A protein surface that sets an exposed β-strand beside a partly hydrophobic helix poses a double problem: a partner must satisfy the strand's backbone hydrogen bonds while fitting side chains against the helix, all amid charged residues. The target here, a putative bacterial MutT/nudix hydroxylase family protein, presented such a site to an 88-residue minibinder. Every structure described, and every gain, loss or tie, was computed rather than measured.

Target sequence: MASWAIIQNASYILLIQRSRQTTRADQWCFPGGGIKKSETPEQACIREALEETQLAIKIVDTVAKIRDDYYFLCKLENPLQSVILKPNECQNYVWVNPTHLIDLGIIMNLKVVVPLLRSIGYDVHLSNELERYIA

Starting binder: NDADKIKKGKVSFDEKKGIFEFSLYKDDGEPWFKLKMKVSKKDLPYFKPFSDEIQEFDFNLEKVEKKLKGKSGKYVISLLKVALSDDN

The predicted pose of the binder on its target:
């Protein structure tokens, strides 16, 4: 079971790039990770965002539960925070409007991420080949 | 595949906010799939029938595919198919 933070700042969302030292190396994903036995999905979302990015966030809404995974819409607790990545787990980050999401590189769980972002109002543009892949 | 364990669904549509909610539950009442989605303006006619009170139904994928139309319906079906996949 995992929780994922869709952290919005205006029209931009935060994506992080996984370290070369991890599984799914170099792939781009939401901040997030495994839910501990002692915590709720919401607590895991907030904890993982803090650990991976040092951002204090608040959950605005639950976007989806897909089998064992939770996806939360989040805002920064305050706008004066900077991303500081956890060494050895995350190698890069970007604030992005996801219209051209695929230009970043390989997106972790693309078949989930694209329709999920579209379901909350983003216009994610894909090639015909990628549209067929996620269909 | 856990499709046989999923027995009941619930839908609702808030026409003023354009928010569609779709949920599926296992035999024991535990939620297995939940989505809160903003429906595009073009798709509103497809979703207005859900604007009555929360509607419960017996889950059947073929029936769900026939009822969820437009681009917004495709997003629900895409995510549902990922959730129903045996890929781990």

In the starting design, the first running best, the binder's third strand paired with the target strand around Val63 and Lys65. Its third helix lay against the target helix running from Lys111 to Ser119.

## Candidate 1

Phe33→Leu with Ala83→Ser: a far worse predicted binder. In the binder, Phe33 of the third strand had packed against target Ile66, and Ala83 of the third helix had made a backbone hydrogen bond to target Arg67. The variant could not be placed reliably, leaving the cause unresolved.

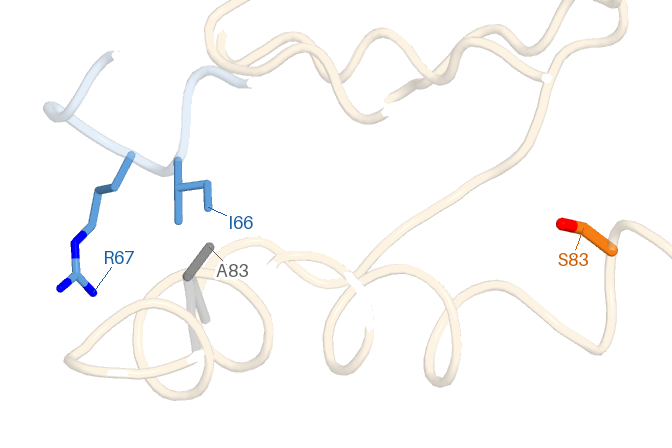
Ala83→Ser overlaid on the earlier pose near target Ile66 and Arg67, with the old side chain gray, the new one orange and target residues blue. Each close-up shows one of several predicted models, with close polar atoms joined by dashes; a bond that most other predictions lack is treated as absent in the text.

## Candidate 2

Pro31→Val with Asp52→Asn was favorable for predicted binding, and both loop mutations entered the running best. Position 31 kept its backbone hydrogen bond to target Lys65, while position 52 made no lasting contact before or after. The contacts did not explain the gain.

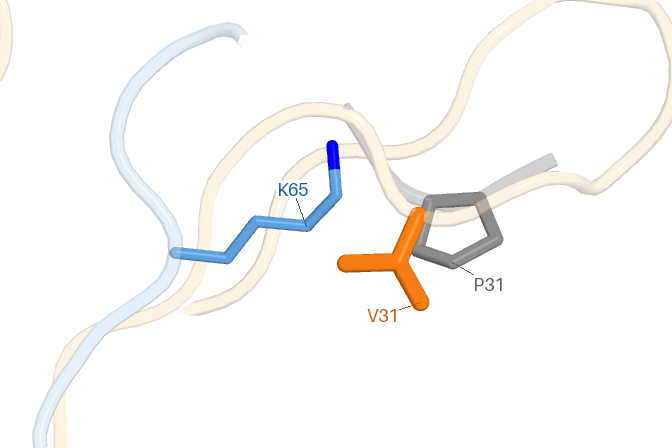
Pro31→Val beside target Lys65.

## Candidate 3

The modelled interaction between the target and the Leu79→Lys, Asp86→Ile variant suffered severely, and no dependable pose emerged. From the binder's third helix, Leu79 had nestled among target Ile66, Val112, Pro115 and Leu116, whereas the loop residue Asp86 only grazed target Arg67. Placing a charge in that hydrophobic patch was probably the greater cost.

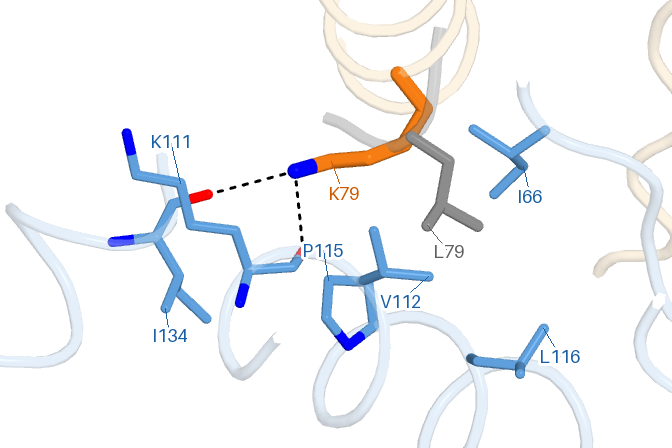
Leu79→Lys among target Ile66, Val112, Pro115 and Leu116.

## Candidate 4

In terms of predicted binding, Lys38→His with Ser85→Arg was a long step backward from the running best. Backbone bonds survived from strand position 38 to target Ser119 and from loop position 85 to target Arg67. However, the arginine approached the like-charged target Lys111, and binder Tyr75 lost its packing against Ser119. Neither mutation could be blamed alone.

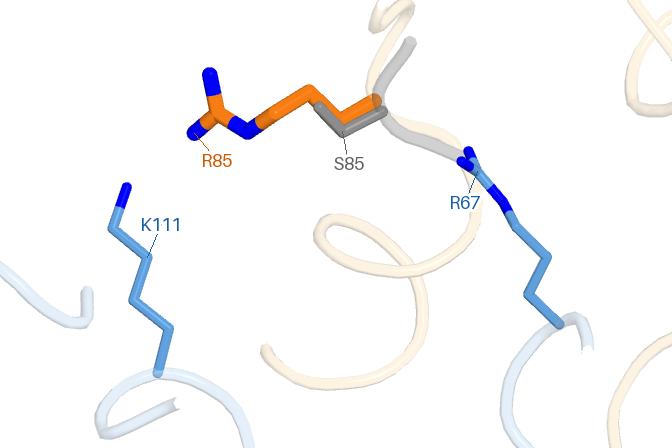
Ser85→Arg near target Arg67 and Lys111.

## Candidate 5

When Lys38→Ser and Ala83→Lys were introduced, the computed verdict for binding was severe impairment. Both original residues had bonded through their backbones, to target Ser119 and Arg67 respectively. A lysine near Arg67 may have been repelled, but no trustworthy pose was available to support this.

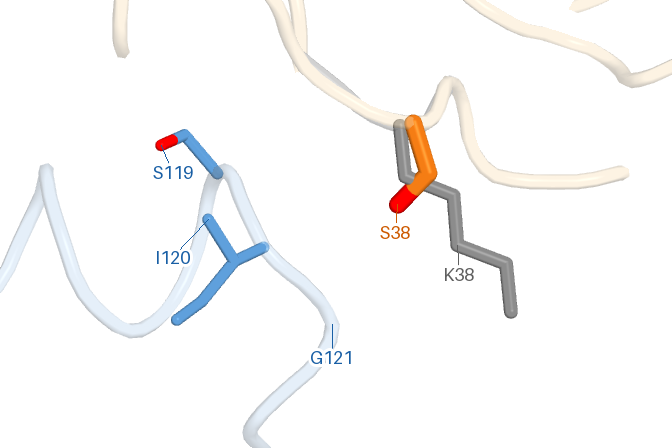
Lys38→Ser overlaid on the earlier pose, beside target Ser119, Ile120 and Gly121.

## Candidate 6

With Lys34→Val and Leu79→Gln, the modelled association seemed to deteriorate sharply, leaving the binder's placement uncertain. Its Lys34 had paired with target Lys65 through the backbone, which valine could in principle also do. The likelier liability was a polar amide in the leucine's hydrophobic seat.

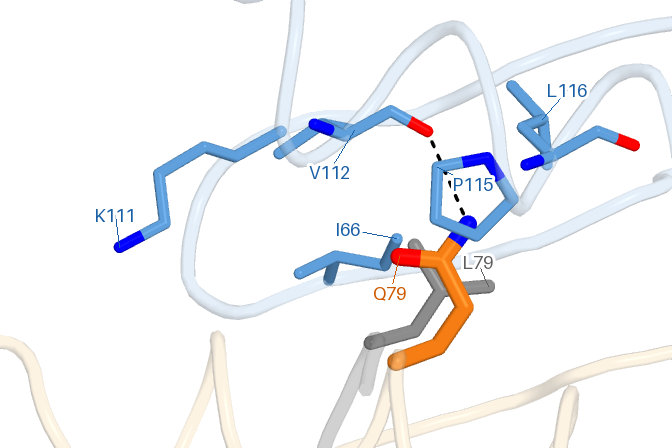
Leu79→Gln facing target Ile66, Val112, Pro115 and Leu116.

## Candidate 7

Lys36→Ser with Leu79→Ser: a much worse binder by prediction, with no reliable pose. On the binder's strand, Lys36 had packed against and formed a salt bridge with target Asp61, besides pairing with the backbone of target Val63. Serine could supply neither that charge nor the leucine's nonpolar bulk, so both sites may have weakened.

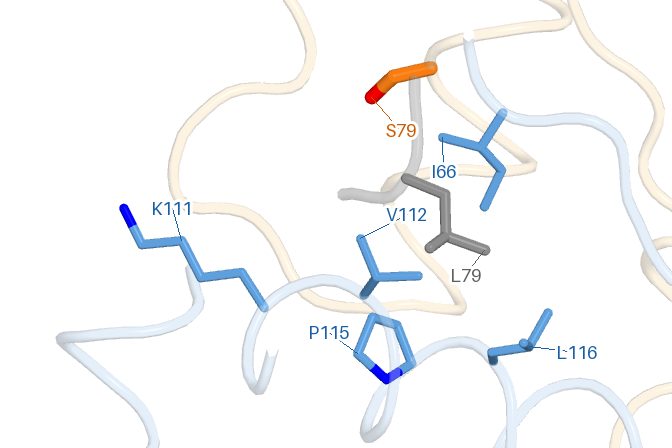
Leu79→Ser overlaid on the earlier pose, near target Ile66, Val112, Pro115 and Leu116.

## Candidate 8

Lys38→Gly with Leu79→Phe was strongly unfavorable for predicted binding. No convincing complex was obtained. Glycine may have loosened the strand where it bonded to target Ser119, and the rigid aromatic ring may have fitted poorly where leucine had packed.

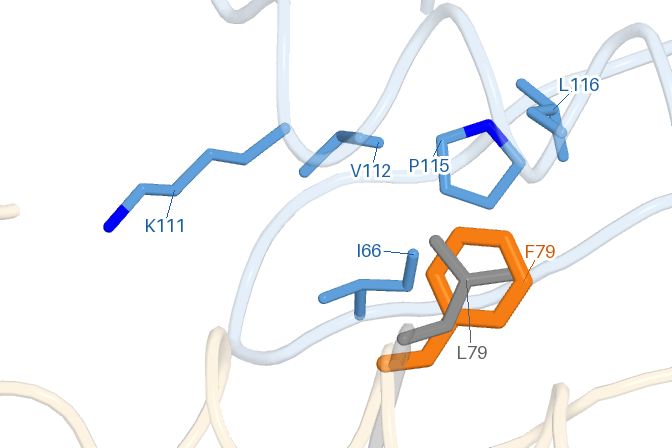
Leu79→Phe beside target Ile66, Val112, Pro115 and Leu116.

## Candidate 9

The computed interaction between the target and the Val31→Thr, Leu35→Gly variant suffered greatly. Threonine preserved the backbone bond to target Lys65. Binder Leu35, in the third strand, had only brushed target Val63, Ala64, Leu116 and Ser119, and glycine reached just the first two. Elsewhere, binder Tyr75 lost its packing with target Ser119, and binder Leu79 with target Ile66 and Val112. This suggested that Leu35 braced the binder's helix for contact.

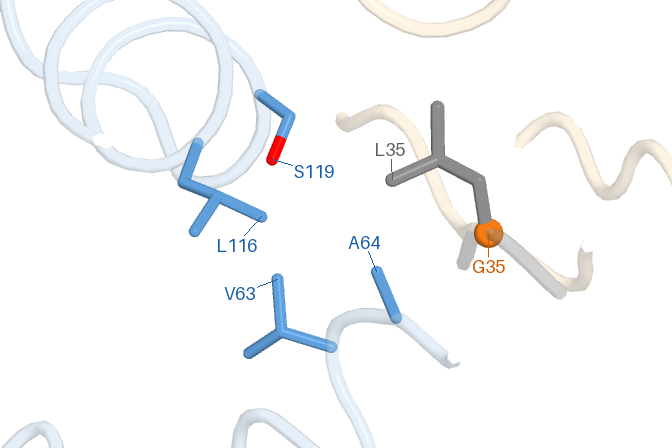
Leu35→Gly near target Val63, Ala64, Leu116 and Ser119.

## Candidate 10

For predicted binding, Leu79→Met with Ser85→Pro was a major retreat from the running best, and the pose became doubtful. Methionine kept the hydrophobicity of leucine but not its branched shape, while proline would have constrained the loop that bonded to target Arg67. Either could have been responsible.

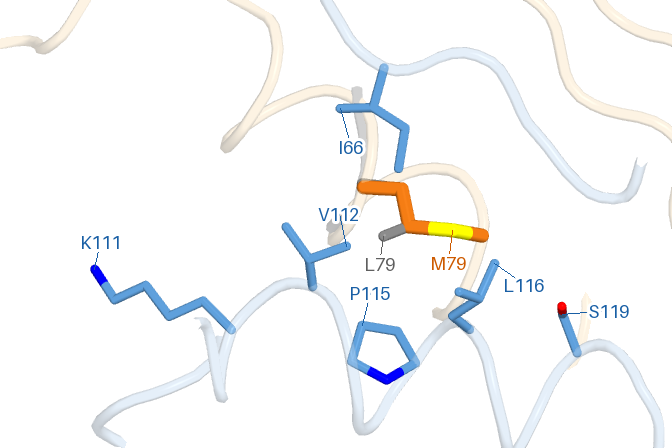
Leu79→Met among target Ile66, Val112, Pro115 and Leu116.

## Candidate 11

When Ala83→Ser and Ser85→Glu were introduced, the verdict for modelled binding was impairment. The new serine hydrogen-bonded to the backbone of target Arg67, but position 85 lost its own bond to that residue, and the glutamate merely skimmed target Arg67 and Lys111. Packing also lapsed between binder Phe33 and target Ile66, and between binder Val82 and Lys111. Complementary charge apparently did not repay these losses.

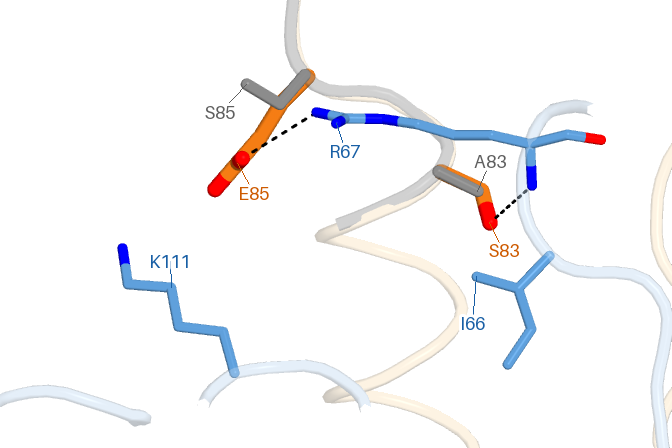
Ala83→Ser and Ser85→Glu near target Ile66, Arg67 and Lys111.

## Candidate 12

With Lys34→Tyr and Asn88→Asp, the predicted association seemed to improve, and both mutations joined the running best. Tyrosine retained the backbone pairing with target Lys65 and added packing across target Thr62, Val63 and Ala64. The terminal aspartate lightly touched target Arg67, as asparagine had, and now target Arg24 too. A flat ring covering the strand seemed the likelier source of the gain, although the mutations were not tested separately.

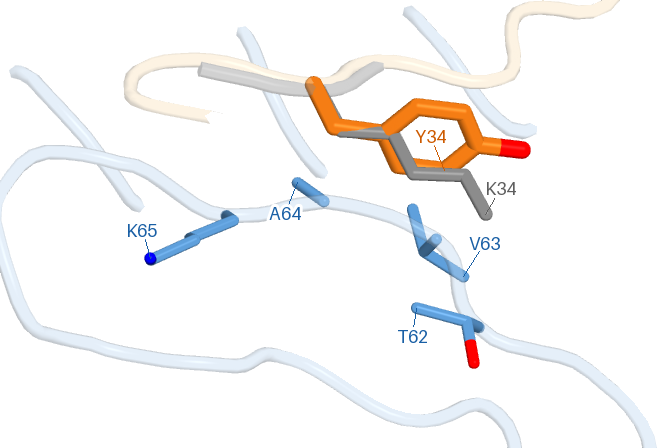
Lys34→Tyr alongside target Thr62, Val63, Ala64 and Lys65.

## Candidate 13

Leu79→Tyr with Asp88→Glu: a far poorer predicted binder, lacking a credible pose. Glutamate conserved the charge of a terminus that had hardly met the target. Suspicion therefore fell on tyrosine, which brought extra bulk and a hydroxyl to the hydrophobic patch.

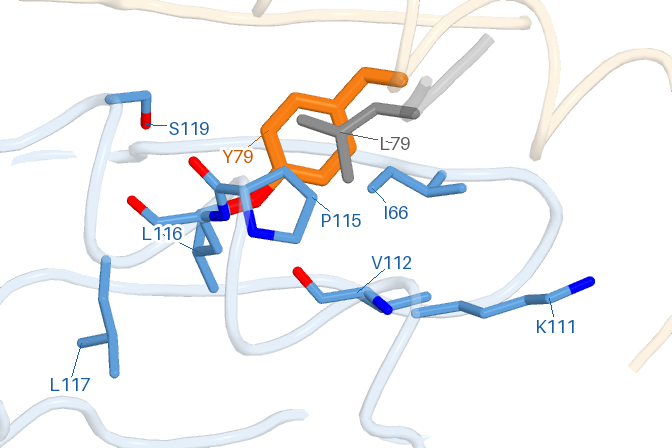
Leu79→Tyr near target Ile66, Val112, Pro115, Leu116 and Ser119.

## Candidate 14

Tyr34→Phe with Asp88→Glu was roughly neutral for computed binding, so the running best stood. Phenylalanine reproduced the tyrosine's contacts, suggesting that the hydroxyl was dispensable. Glutamate only grazed target Arg67 and Lys111, and binder Lys36 gained packing against target Val63. This tolerance of glutamate further implicated Leu79→Tyr in the preceding candidate.

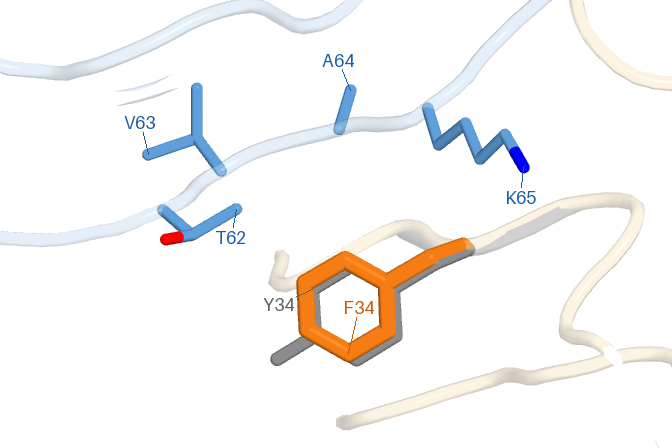
Tyr34→Phe alongside target Thr62, Val63, Ala64 and Lys65.

## Candidate 15

The predicted interaction between the target and the Met37→Ile, Leu79→Val variant suffered heavily, and its geometry could not be established. Binder Met37 had packed from the third strand against target Ser119. Both replacements were β-branched and shorter in reach, and may have fallen short of the target helix.

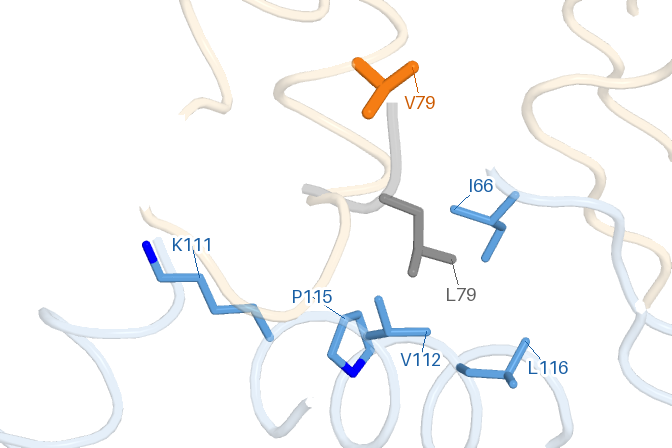
Leu79→Val overlaid on the earlier pose, facing target Ile66, Val112, Pro115 and Leu116.

## Candidate 16

In modelled binding, Tyr34→Trp with Leu35→Arg fell far behind the running best. Tryptophan kept the ring contacts and added packing on target Lys65. Arginine exchanged leucine's packing on target Ser119 for a hydrogen bond, packed on target Val63 and Ala64, and bonded to the Val63 backbone. Binder Trp32 and Ala83 also gained contacts with target Arg67.

Further along the binder's strand, however, Lys36 stopped packing on target Asp61, and Met37 and Lys38 lost their hold on target Ser119. Accommodating arginine may have displaced this segment, at a cost that the new contacts did not cover.

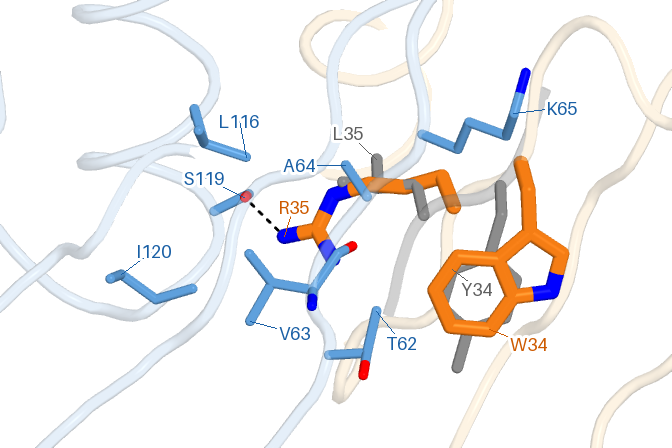
Tyr34→Trp and Leu35→Arg with target Thr62 through Lys65, Leu116 and Ser119.

## Candidate 17

Once Tyr34→His and Leu35→Glu were introduced, the predicted verdict was greatly impaired binding. No pose could be trusted. Histidine offered the target strand a smaller, more polar ring, and glutamate probably carried a charge into the sheltered space where leucine had met target Ser119.

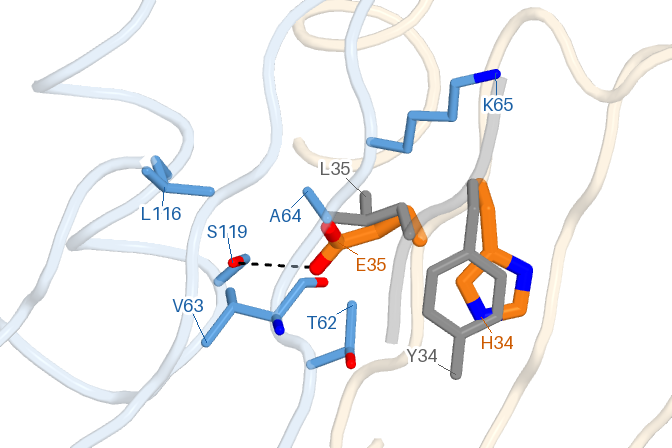
Tyr34→His and Leu35→Glu with target Thr62 through Lys65, Leu116 and Ser119.

## Candidate 18

With Ala3→Ser and Ser85→Lys, the computed association seemed to hold, and the running best was retained. Loop position 3 had no persistent target contact in either form. Lysine gave up the serine's hydrogen bond to target Arg67 and approached target Lys111 without evident penalty, so like charge alone seemed insufficient to explain candidate 4.

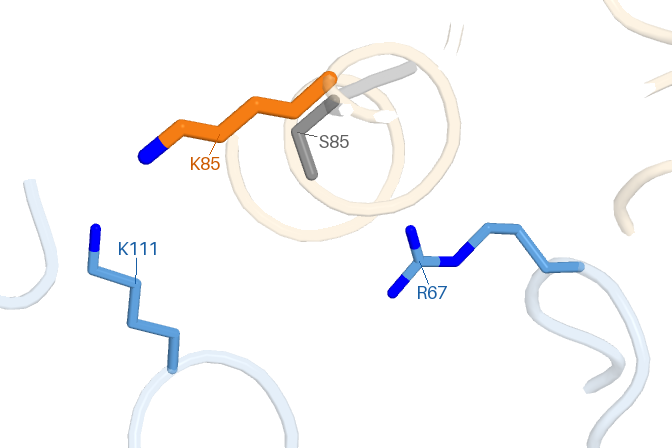
Ser85→Lys near target Arg67 and Lys111.

## Candidate 19

Leu35→Phe with Leu79→Phe: a far worse binder in the prediction. The rings kept the leucines' partners, target Ser119 and the hydrophobic patch respectively, and binder Ala83 gained a backbone bond to target Arg67. Yet binder Tyr34, Tyr75 and Ser78 lost packing against target Val63, Ser119 and Pro115, in that order. The added bulk plausibly propped the surfaces apart.

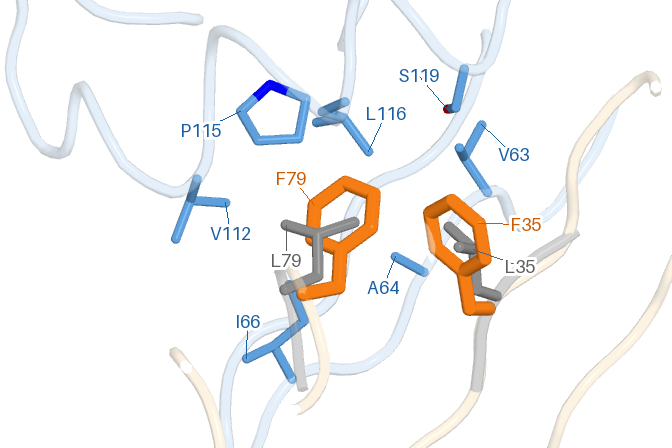
Leu35→Phe and Leu79→Phe among target Val63, Ile66, Val112, Pro115, Leu116 and Ser119.

## What the site favored

The best design overall was candidate 12, carrying Pro31→Val, Lys34→Tyr, Asp52→Asn and Asn88→Asp. It was predicted to bind far better than the starting design, through a confidently modelled interface.

Final binder: NDADKIKKGKVSFDEKKGIFEFSLYKDDGEVWFYLKMKVSKKDLPYFKPFSNEIQEFDFNLEKVEKKLKGKSGKYVISLLKVALSDDD

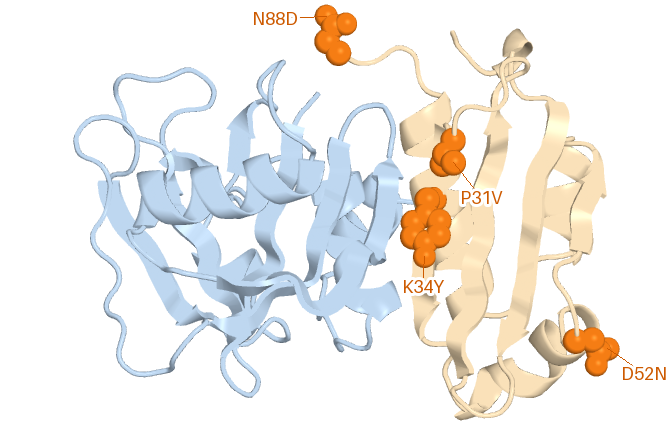
The final complex, with the target pale blue, the binder pale orange and side chains that differ from the start as orange spheres.

The predictions favored a binder strand making backbone bonds to target Val63, Lys65 and Ser119, with tyrosine or phenylalanine at binder position 34 covering target Thr62 through Ala64. They also favored keeping the binder's Lys36, for its salt bridge to target Asp61, along with its neighbors Met37 and Lys38. On the binder's helix, leucine was preferred at position 79, against target Ile66, Val112, Pro115 and Leu116, with supporting contacts from binder Tyr75, Ser78 and Val82.

The clearest thing to avoid was replacing binder Leu79 or Leu35. Every substitute, whether smaller, larger, charged or still hydrophobic, accompanied a large predicted loss, although always alongside a second mutation. Changes to binder Ala83 also appeared only in losing pairs, whereas the tail tolerated lysine at 85 and either acidic residue at 88. Overall, the models favored closely fitting leucines at the center and an aromatic ring over the target strand, with more latitude at the edge.